The target was a MarR family protein with the sequence MIQTKSSLKPQDIVILLKIIALGQKSWFHHTIAQELGMSQSEVSQSLNRSKYAGLIDDARKKVNKIAFNEFLIHGVAYAFPQQPGALVRGMLTAHSAEPLNKIIQATDKYVWPYAKGLERGQAIEPLYPTAVEASLKDNDLYELLTLVDAIRVGRVREKEMAKRELEKRILNV

The starting design was a 78-residue minibinder with the sequence SLKEQLKRTFPRIAEQILKIIKENSDDGKQGRERAERFKKFLNSSDRVEAFKRVLKSNGGSESLAALLKDLDDDDDDQ

Computed backbone of the complex, before any changes:
């Protein structure tokens, strides 16, 4: 009867964002696993954690967009905090990446550390290590992840702009 | 019904966030400080007003406008 409850993990957010990025496209656990560099077992366990948390429906097919939006907008910075680190080579994120870099002018850059990256900036650890390579293969996912990072580490205006843009994409408005 | 979904959904999400903070905070002090900041946010009426502002800024479908009106008419005070 009693089961060990498991709290959400950072990869759970990445998986839900991938499902959002797919939009109306159908998907399978093995396809998600391959595109995100995770095992099928991890994808299945992740979807169970999200189901238990109320972020996806009982069939584990449709993201609960209102609940997920609430978690991202109000919770992700508390749940998975991050502070900018040392200057490293990497791939742009947060206010430094699209879409926010088209509407925010800043002199500093934030990057995911990445040896093949072409930019230098302050290090932001991605929610999950495989998300960097997954972003190279899926620009819609990349933009969602950079908006989440801007909420995690941004200054007041960067957070506010990121929240507005992310809500548009999550809630389809 | 979106207001009712928010009332049911947000306490559940808040519980999950507090669980994550507890599990990820090995030294209880930083965890307690982060949890207290989040609880302070939960108890602030600004959360409801911030949500309304974001819904308005999304260009306002009729369903979103109805939700914003419904939230303004709610006399829950909290």
């Amino acid at each position: 009867m009693i089961q060990t409850k498991s709290s959400l993990k950072p990869q759970d957010i990445v998986i839900l964002l991938k499902i959002i990025a797919l939009g109306q496209k159908s998907w399978f656990h093995h396809t998600i696993a391959q595109e995100l560099g995770m095992s099928q077992s991890e994808v299945s366990q992740s979807l169970n954690r999200s189901k238990y948390a109320g972020l996806i429906d009982d069939a584990r097919k449709k993201v609960n967009k209102i609940a997920f939006n609430e978690f991202l907008i109000h919770g992700v910075a508390y749940a998975f905090p991050q502070q900018p680190g040392a200057l490293v080579r990497g791939m742009l994120t947060a206010h430094s990446a699209e879409p926010l870099n088209k509407i925010i002018q800043a002199t500093d850059k934030y990057v995911w550390p990445y040896a093949k990256g072409l930019e230098r900036g302050q290090a932001i650890e991605p929610l999950y290590p495989t998300a960097v390579e997954a972003s190279l293969k899926d620009n819609d996912l990349y933009e969602l992840l950079t908006l989440v990072d801007a909420i995690r580490v941004g200054r007041v205006r960067e957070k506010e702009m990121a929240k507005r843009e992310l809500e548009k994409r999550i809630l389809n408005v | 019904s979106l207001k009712e979904q928010l009332k049911r959904t947000f306490p559940r999400i808040a519980e999950q966030i507090l669980k994550i903070i507890k599990e990820n905070s090995d030294d209880g002090k930083q965890g307690r400080e982060r949890a207290e900041r989040f609880k302070k946010f939960l108890n602030s009426s600004d959360r409801v007003e911030a949500f309304k502002r974001v819904l308005k800024s999304n260009g306002g479908s009729e369903s979103l406008a109805a939700l914003l009106k419904d939230l303004d008419d709610d006399d829950d005070d909290q």

The site lay mainly along the target's helical stretch from Ile66 to Ala79 and the loop that follows it, together with residues 5 to 8, residues 51 to 54 and the helix near the C-terminus. The starting design could not be placed on the target with any confidence. All structures and binding effects described here were computed, and none was measured. Each mutant was compared with its parent, the best design up to that point.

In the Phe51Gln mutant, the predicted association with the target was far stronger than in the starting design. The binder now adopted a defined pose, with Gln51, in its third helix, hydrogen-bonded to target Glu70. An amide can donate a hydrogen bond to a carboxylate, whereas a phenyl ring cannot, which may explain the gain. This mutant became the parent.

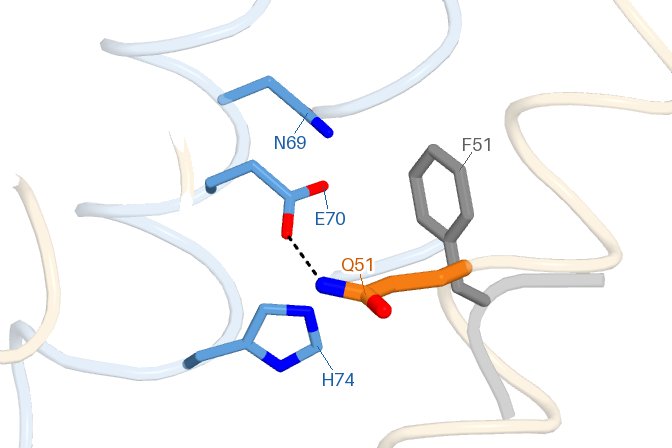
Phe51Gln near target Asn69, Glu70 and His74, with the old side chain in gray, the new one in orange and target residues in blue. Dashes in these pictures mark polar contacts in a single prediction; the text follows the consensus of the predictions, so the two can differ.

The mutant combining Leu2Pro, Lys19Leu and Arg34Trp was predicted to bind less tightly than the parent and was set aside. In the first helix, Pro2 only grazed target Ile66, against which leucine had packed, and Leu19 stayed against target Ser7 but lost the hydrogen bond to the backbone of target Lys5. In the second helix, Trp34 still packed on target Tyr78 and Pro81, without arginine's hydrogen bond to the Tyr78 backbone. Binder Phe10 also lost contact with target His74. No single mutation could be blamed.

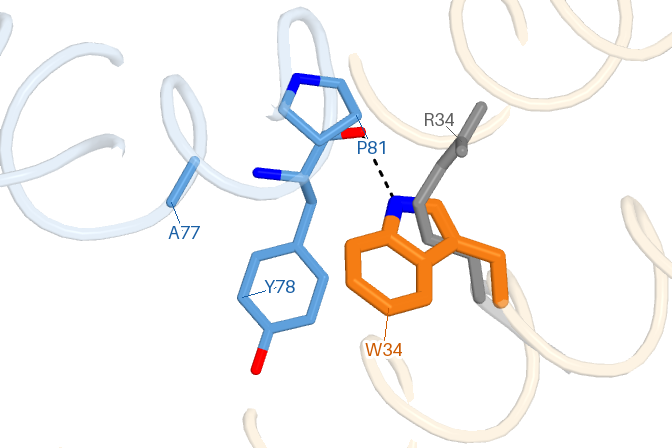
Arg34Trp beside target Ala77, Tyr78 and Pro81.

Between Arg53Phe and the parent, the computed advantage lay heavily with the parent, which was kept. Arg53, in the third helix, had formed a salt bridge with target Glu167, despite lying near the like charge of target Arg164. The mutant had no reliable pose, perhaps because a hydrophobic ring was poorly suited to this charged patch.

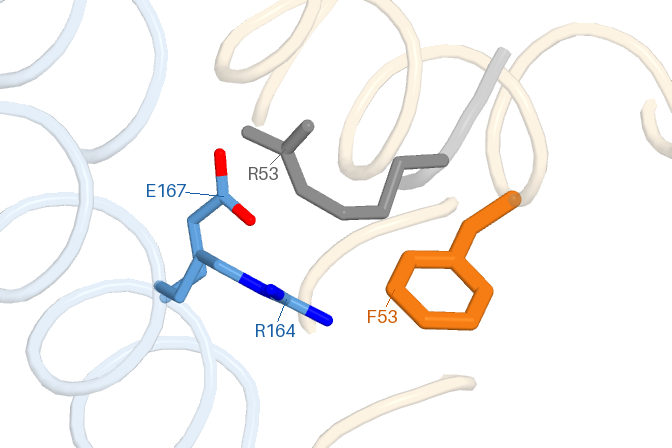
Arg53Phe, laid onto the parent's pose, near target Arg164 and Glu167.

For Arg34Tyr, predicted binding deteriorated sharply, and the mutation was dropped. No trustworthy pose remained. Arginine had both lain against target Tyr78 and Pro81 and hydrogen-bonded to the Tyr78 backbone, a dual role that a rigid aromatic side chain probably fills less well. The contacts did not explain why the earlier tryptophan-bearing mutant had kept a pose when this one did not.

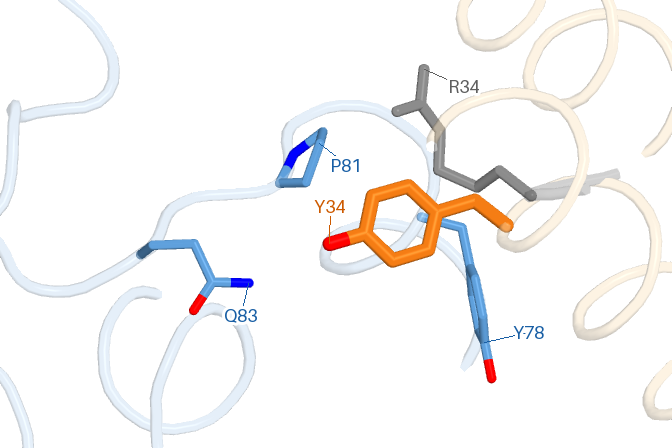
Arg34Tyr beside target Tyr78, Pro81 and Gln83.

Modeling suggested that, with Ile13Val and Ile17Val together, the binder gained affinity. Both positions lie in the first helix. Val13 kept isoleucine's contacts with target Ala67 and Phe71 and added Glu70, while Val17 still packed on target Phe71 and Gly75. Removing one carbon from each side chain may have let the two helices sit more snugly, although the mutations were not tested apart. Both were carried forward.

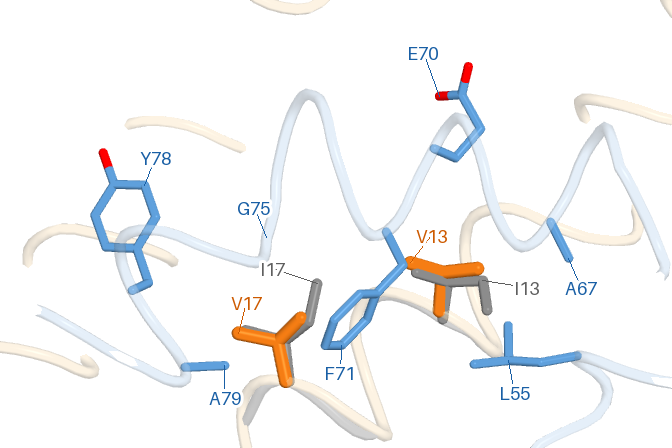
Ile13Val and Ile17Val facing target Ala67, Glu70, Phe71 and Gly75.

With Phe10Tyr and Glu23Met, the binder was expected to hold the target less firmly, so the parent stood. Phe10 had packed on target Glu70 and His74, which tyrosine scarcely reached. Glu23, farther along the first helix, had hydrogen-bonded to both the side chain and the backbone of target Ser7, and methionine kept only the packing. The bond from binder Lys19 to the target Lys5 backbone also disappeared. Either mutation could have accounted for the decline.

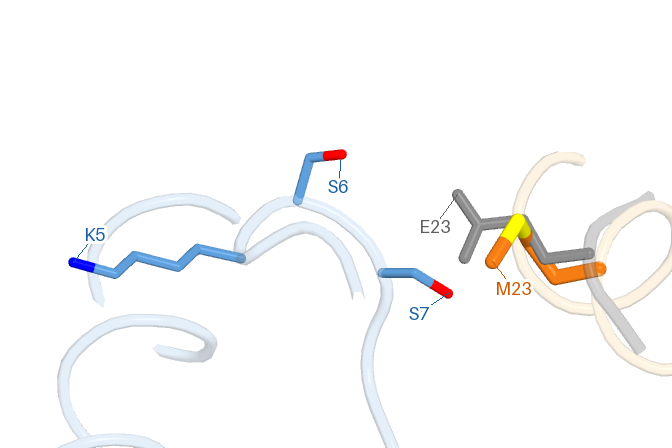
Glu23Met beside target Lys5, Ser6 and Ser7.

In the mutant carrying Val13Phe and Val54His, the modeled interaction was much weaker than in the parent, and neither mutation was kept. Phe13 gave up target Ala67, retained Glu70 and Phe71, and reached His74 and Gly75. His54, in the third helix, packed against and hydrogen-bonded to target Glu167, which valine had only brushed. Binder Val17 gained target Tyr78 and Ala79, but binder Phe10 lost target His74 and the Arg53 salt bridge broke. The bulkier residues may have shifted the binder, so that new contacts came at the expense of better ones.

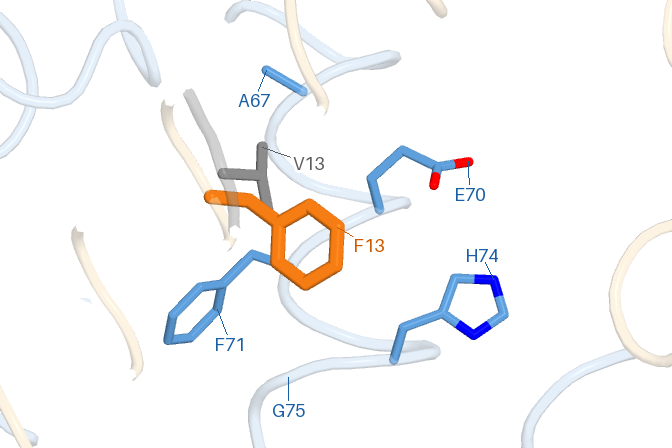
Val13Phe against target Ala67, Glu70, Phe71, His74 and Gly75.

The Asp76Ala mutant was predicted to bind about as tightly as the parent and was not adopted. Neither side chain at this loop position near the binder's C-terminus made lasting contact with the target. Binder Leu6 picked up a contact with target Ile66, to no evident benefit.

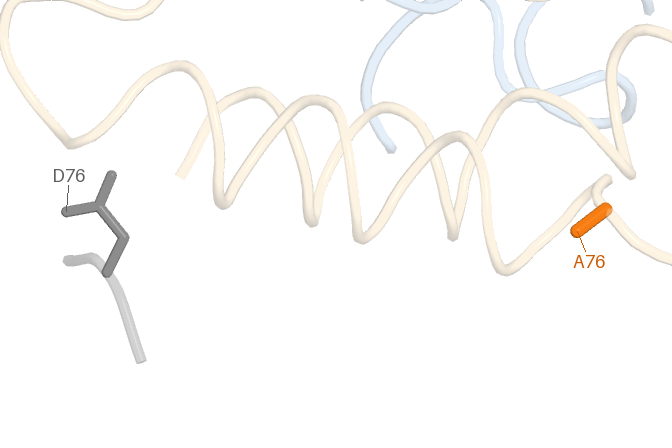
Asp76Ala, with the parent laid onto the new pose and no target residue close enough to be drawn.

The computed comparison of Asp70Gln with the parent was essentially a tie, leaving the parent in place. This binder loop position also stayed clear of the target with either residue, which presumably explains why removing its charge mattered little.

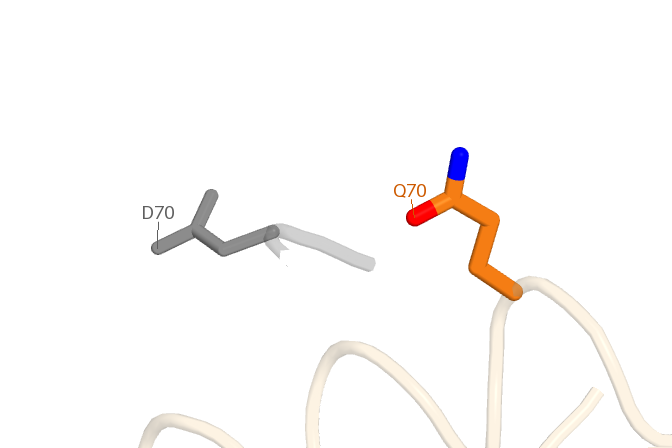
Asp70Gln, with the parent laid onto the new pose and no target residue within drawing range.

For the combination of Asn24Gln, Asp46Glu and Leu68Ala, predicted binding improved. In the first helix, Asn24 had skimmed target Ala79 and Phe80, whereas glutamine, longer by one methylene, hydrogen-bonded to the Ala79 backbone. Glu46, in the third helix, came near the like charge of target Glu160, where aspartate had made no steady contact. Loop position 68 was free of the target before and after. The new hydrogen bond was the most plausible source of the gain, though it was not isolated, and all three mutations passed into the new parent.

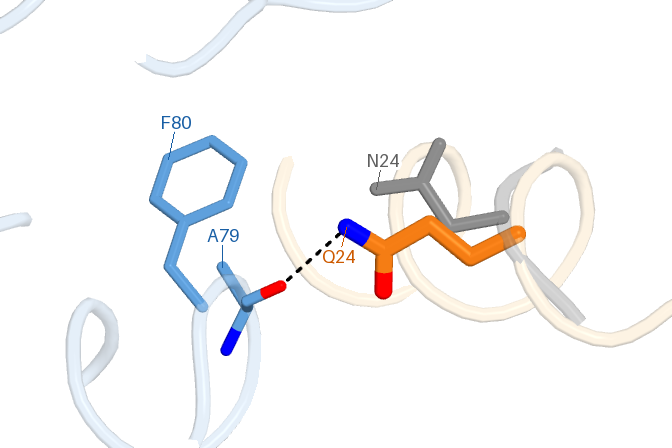
Asn24Gln beside target Ala79 and Phe80.

Modeling indicated that, upon Phe41His, the binder roughly retained its affinity. Histidine preserved this second-helix position's packing on target His74 and Tyr78 and added a hydrogen bond to His74. Binder Arg12 and Ser57 also gained contacts with target Ala53 and Val173, respectively. The cost of desolvating a more polar ring may have offset these additions. The parent kept its phenylalanine.

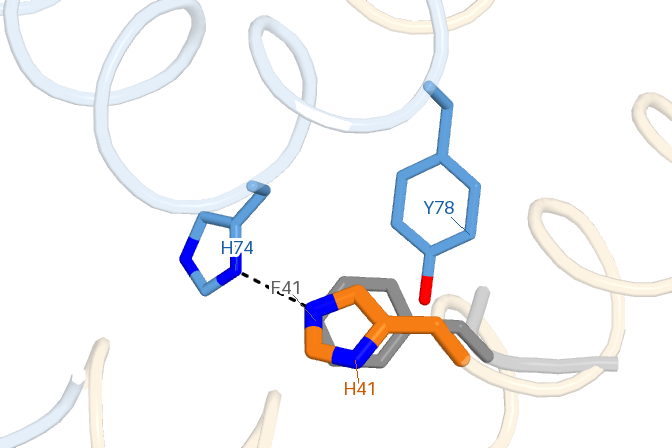
Phe41His against target His74 and Tyr78.

With Ile21Val and Gln51Lys, the binder was predicted to hold the target far less firmly, and both were discarded. Lys51 replaced the hydrogen bond to target Glu70 with a salt bridge, and binder Arg53 gained another with target Glu160. However, Val21, in the first helix, only grazed target Tyr78, on which isoleucine had packed. Binder Phe41 lost Tyr78 too, and binder Glu23 lost its packing and backbone bond at target Ser7. The added charge pairs apparently could not compensate, though the share of each mutation remained unknown.

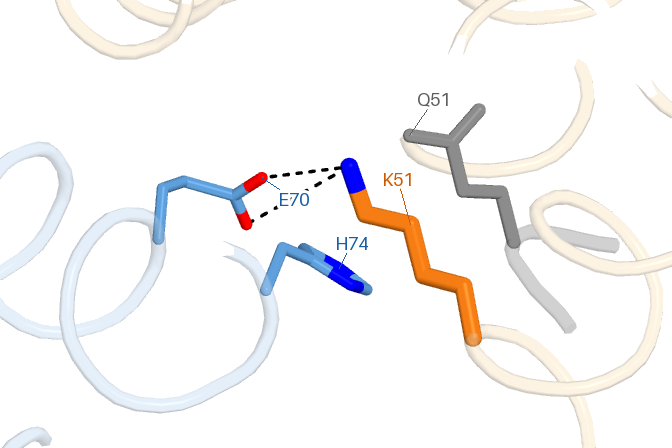
Gln51Lys near target Glu70 and His74, with the parent laid onto the new pose.

In the mutant with Gln16Phe and Glu46Ala, the computed association was weaker than in the parent, which was retained. Gln16, in the first helix, had packed on target Ala53, and phenylalanine extended this to target Ser7, Leu8 and Tyr52. Ala46 removed the like-charge approach to target Glu160 and made no steady contact. Both changes looked favorable on paper, so the contacts did not explain the result.

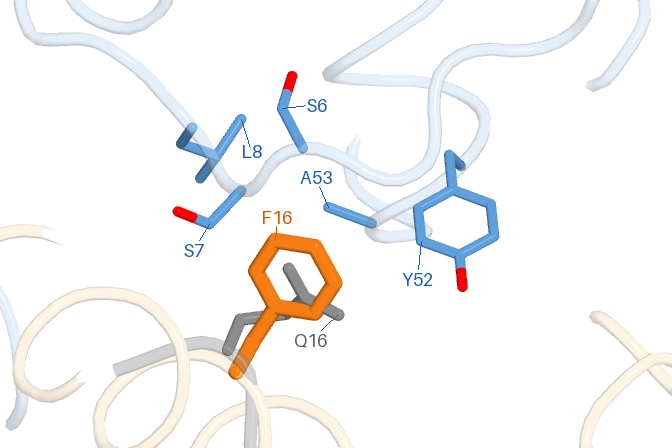
Gln16Phe among target Ser7, Leu8, Tyr52 and Ala53.

The Val54Met mutant was predicted to bind more tightly and became the parent. Valine had by now packed on target Glu167, and methionine reached Leu171 as well, probably because a long, flexible, nonpolar side chain suited the leucine surface. Binder Asn58 gained a hydrogen bond to target Glu167, and binder Arg12 settled against target Ala53 and Gly54. Binder Arg47 left target His74, and binder Arg53 lost both its packing on target Arg164 and its salt bridge with Glu167, so that bridge was evidently not essential in this background.

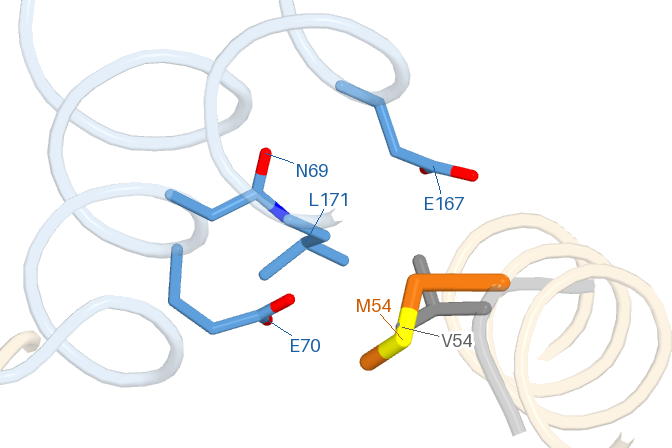
Val54Met near target Asn69, Glu70, Glu167 and Leu171.

Between Lys19Glu and the parent, predicted binding was about even, and lysine was kept. Lys19 had hydrogen-bonded to the backbone of target Lys5 and packed on target Ser7, while glutamate made only glancing contact with either. These interactions therefore seemed to contribute little.

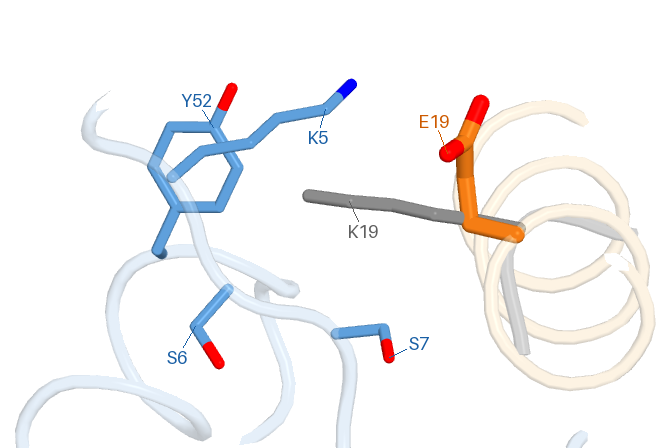
Lys19Glu near target Lys5, Ser6, Ser7 and Tyr52.

The best design carried Ile13Val, Ile17Val, Asn24Gln, Asp46Glu, Phe51Gln, Val54Met and Leu68Ala. It had a confidently modeled interface and was predicted to bind far better than the starting design. Its sequence was SLKEQLKRTFPRVAEQVLKIIKEQSDDGKQGRERAERFKKFLNSSERVEAQKRMLKSNGGSESLAALAKDLDDDDDDQ

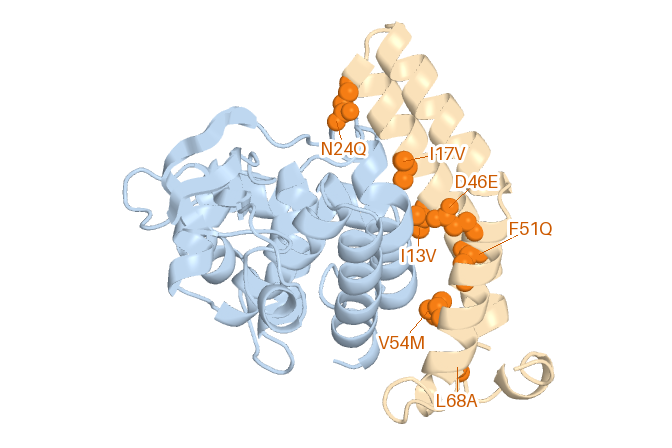
The final complex, with the target in pale blue, the binder in pale orange and side chains that differ from the start as orange spheres.

Overall, the predictions favored a nonpolar face on the binder's first helix, running from target Ile66 to Phe80. Compact valines at positions 13 and 17 met target Phe71, with Leu2, Phe10, Ile20 and Ile21 packing on either side, while the second helix covered target Tyr78 with Phe38 and a ring at position 41. Around this core, the favored designs had polar side chains able to reach specific partners: Gln51 for target Glu70, Arg34 for the target Tyr78 backbone, Gln24 for the target Ala79 backbone and Glu23 for target Ser7. A flexible methionine at position 54 suited target Leu171, whereas binder positions 19, 70 and 76 tolerated the single mutations tried.

The predictions argued most clearly against phenylalanine at 51 or 53 and tyrosine at 34. Less certainly, since these mutations came in pairs, they disfavored bulky rings at 13 and 16, histidine at 54, a shorter side chain at 21, lysine at 51, tyrosine at 10 and methionine at 23. An extra contact or salt bridge did not by itself raise predicted affinity, particularly when existing packing was lost with it.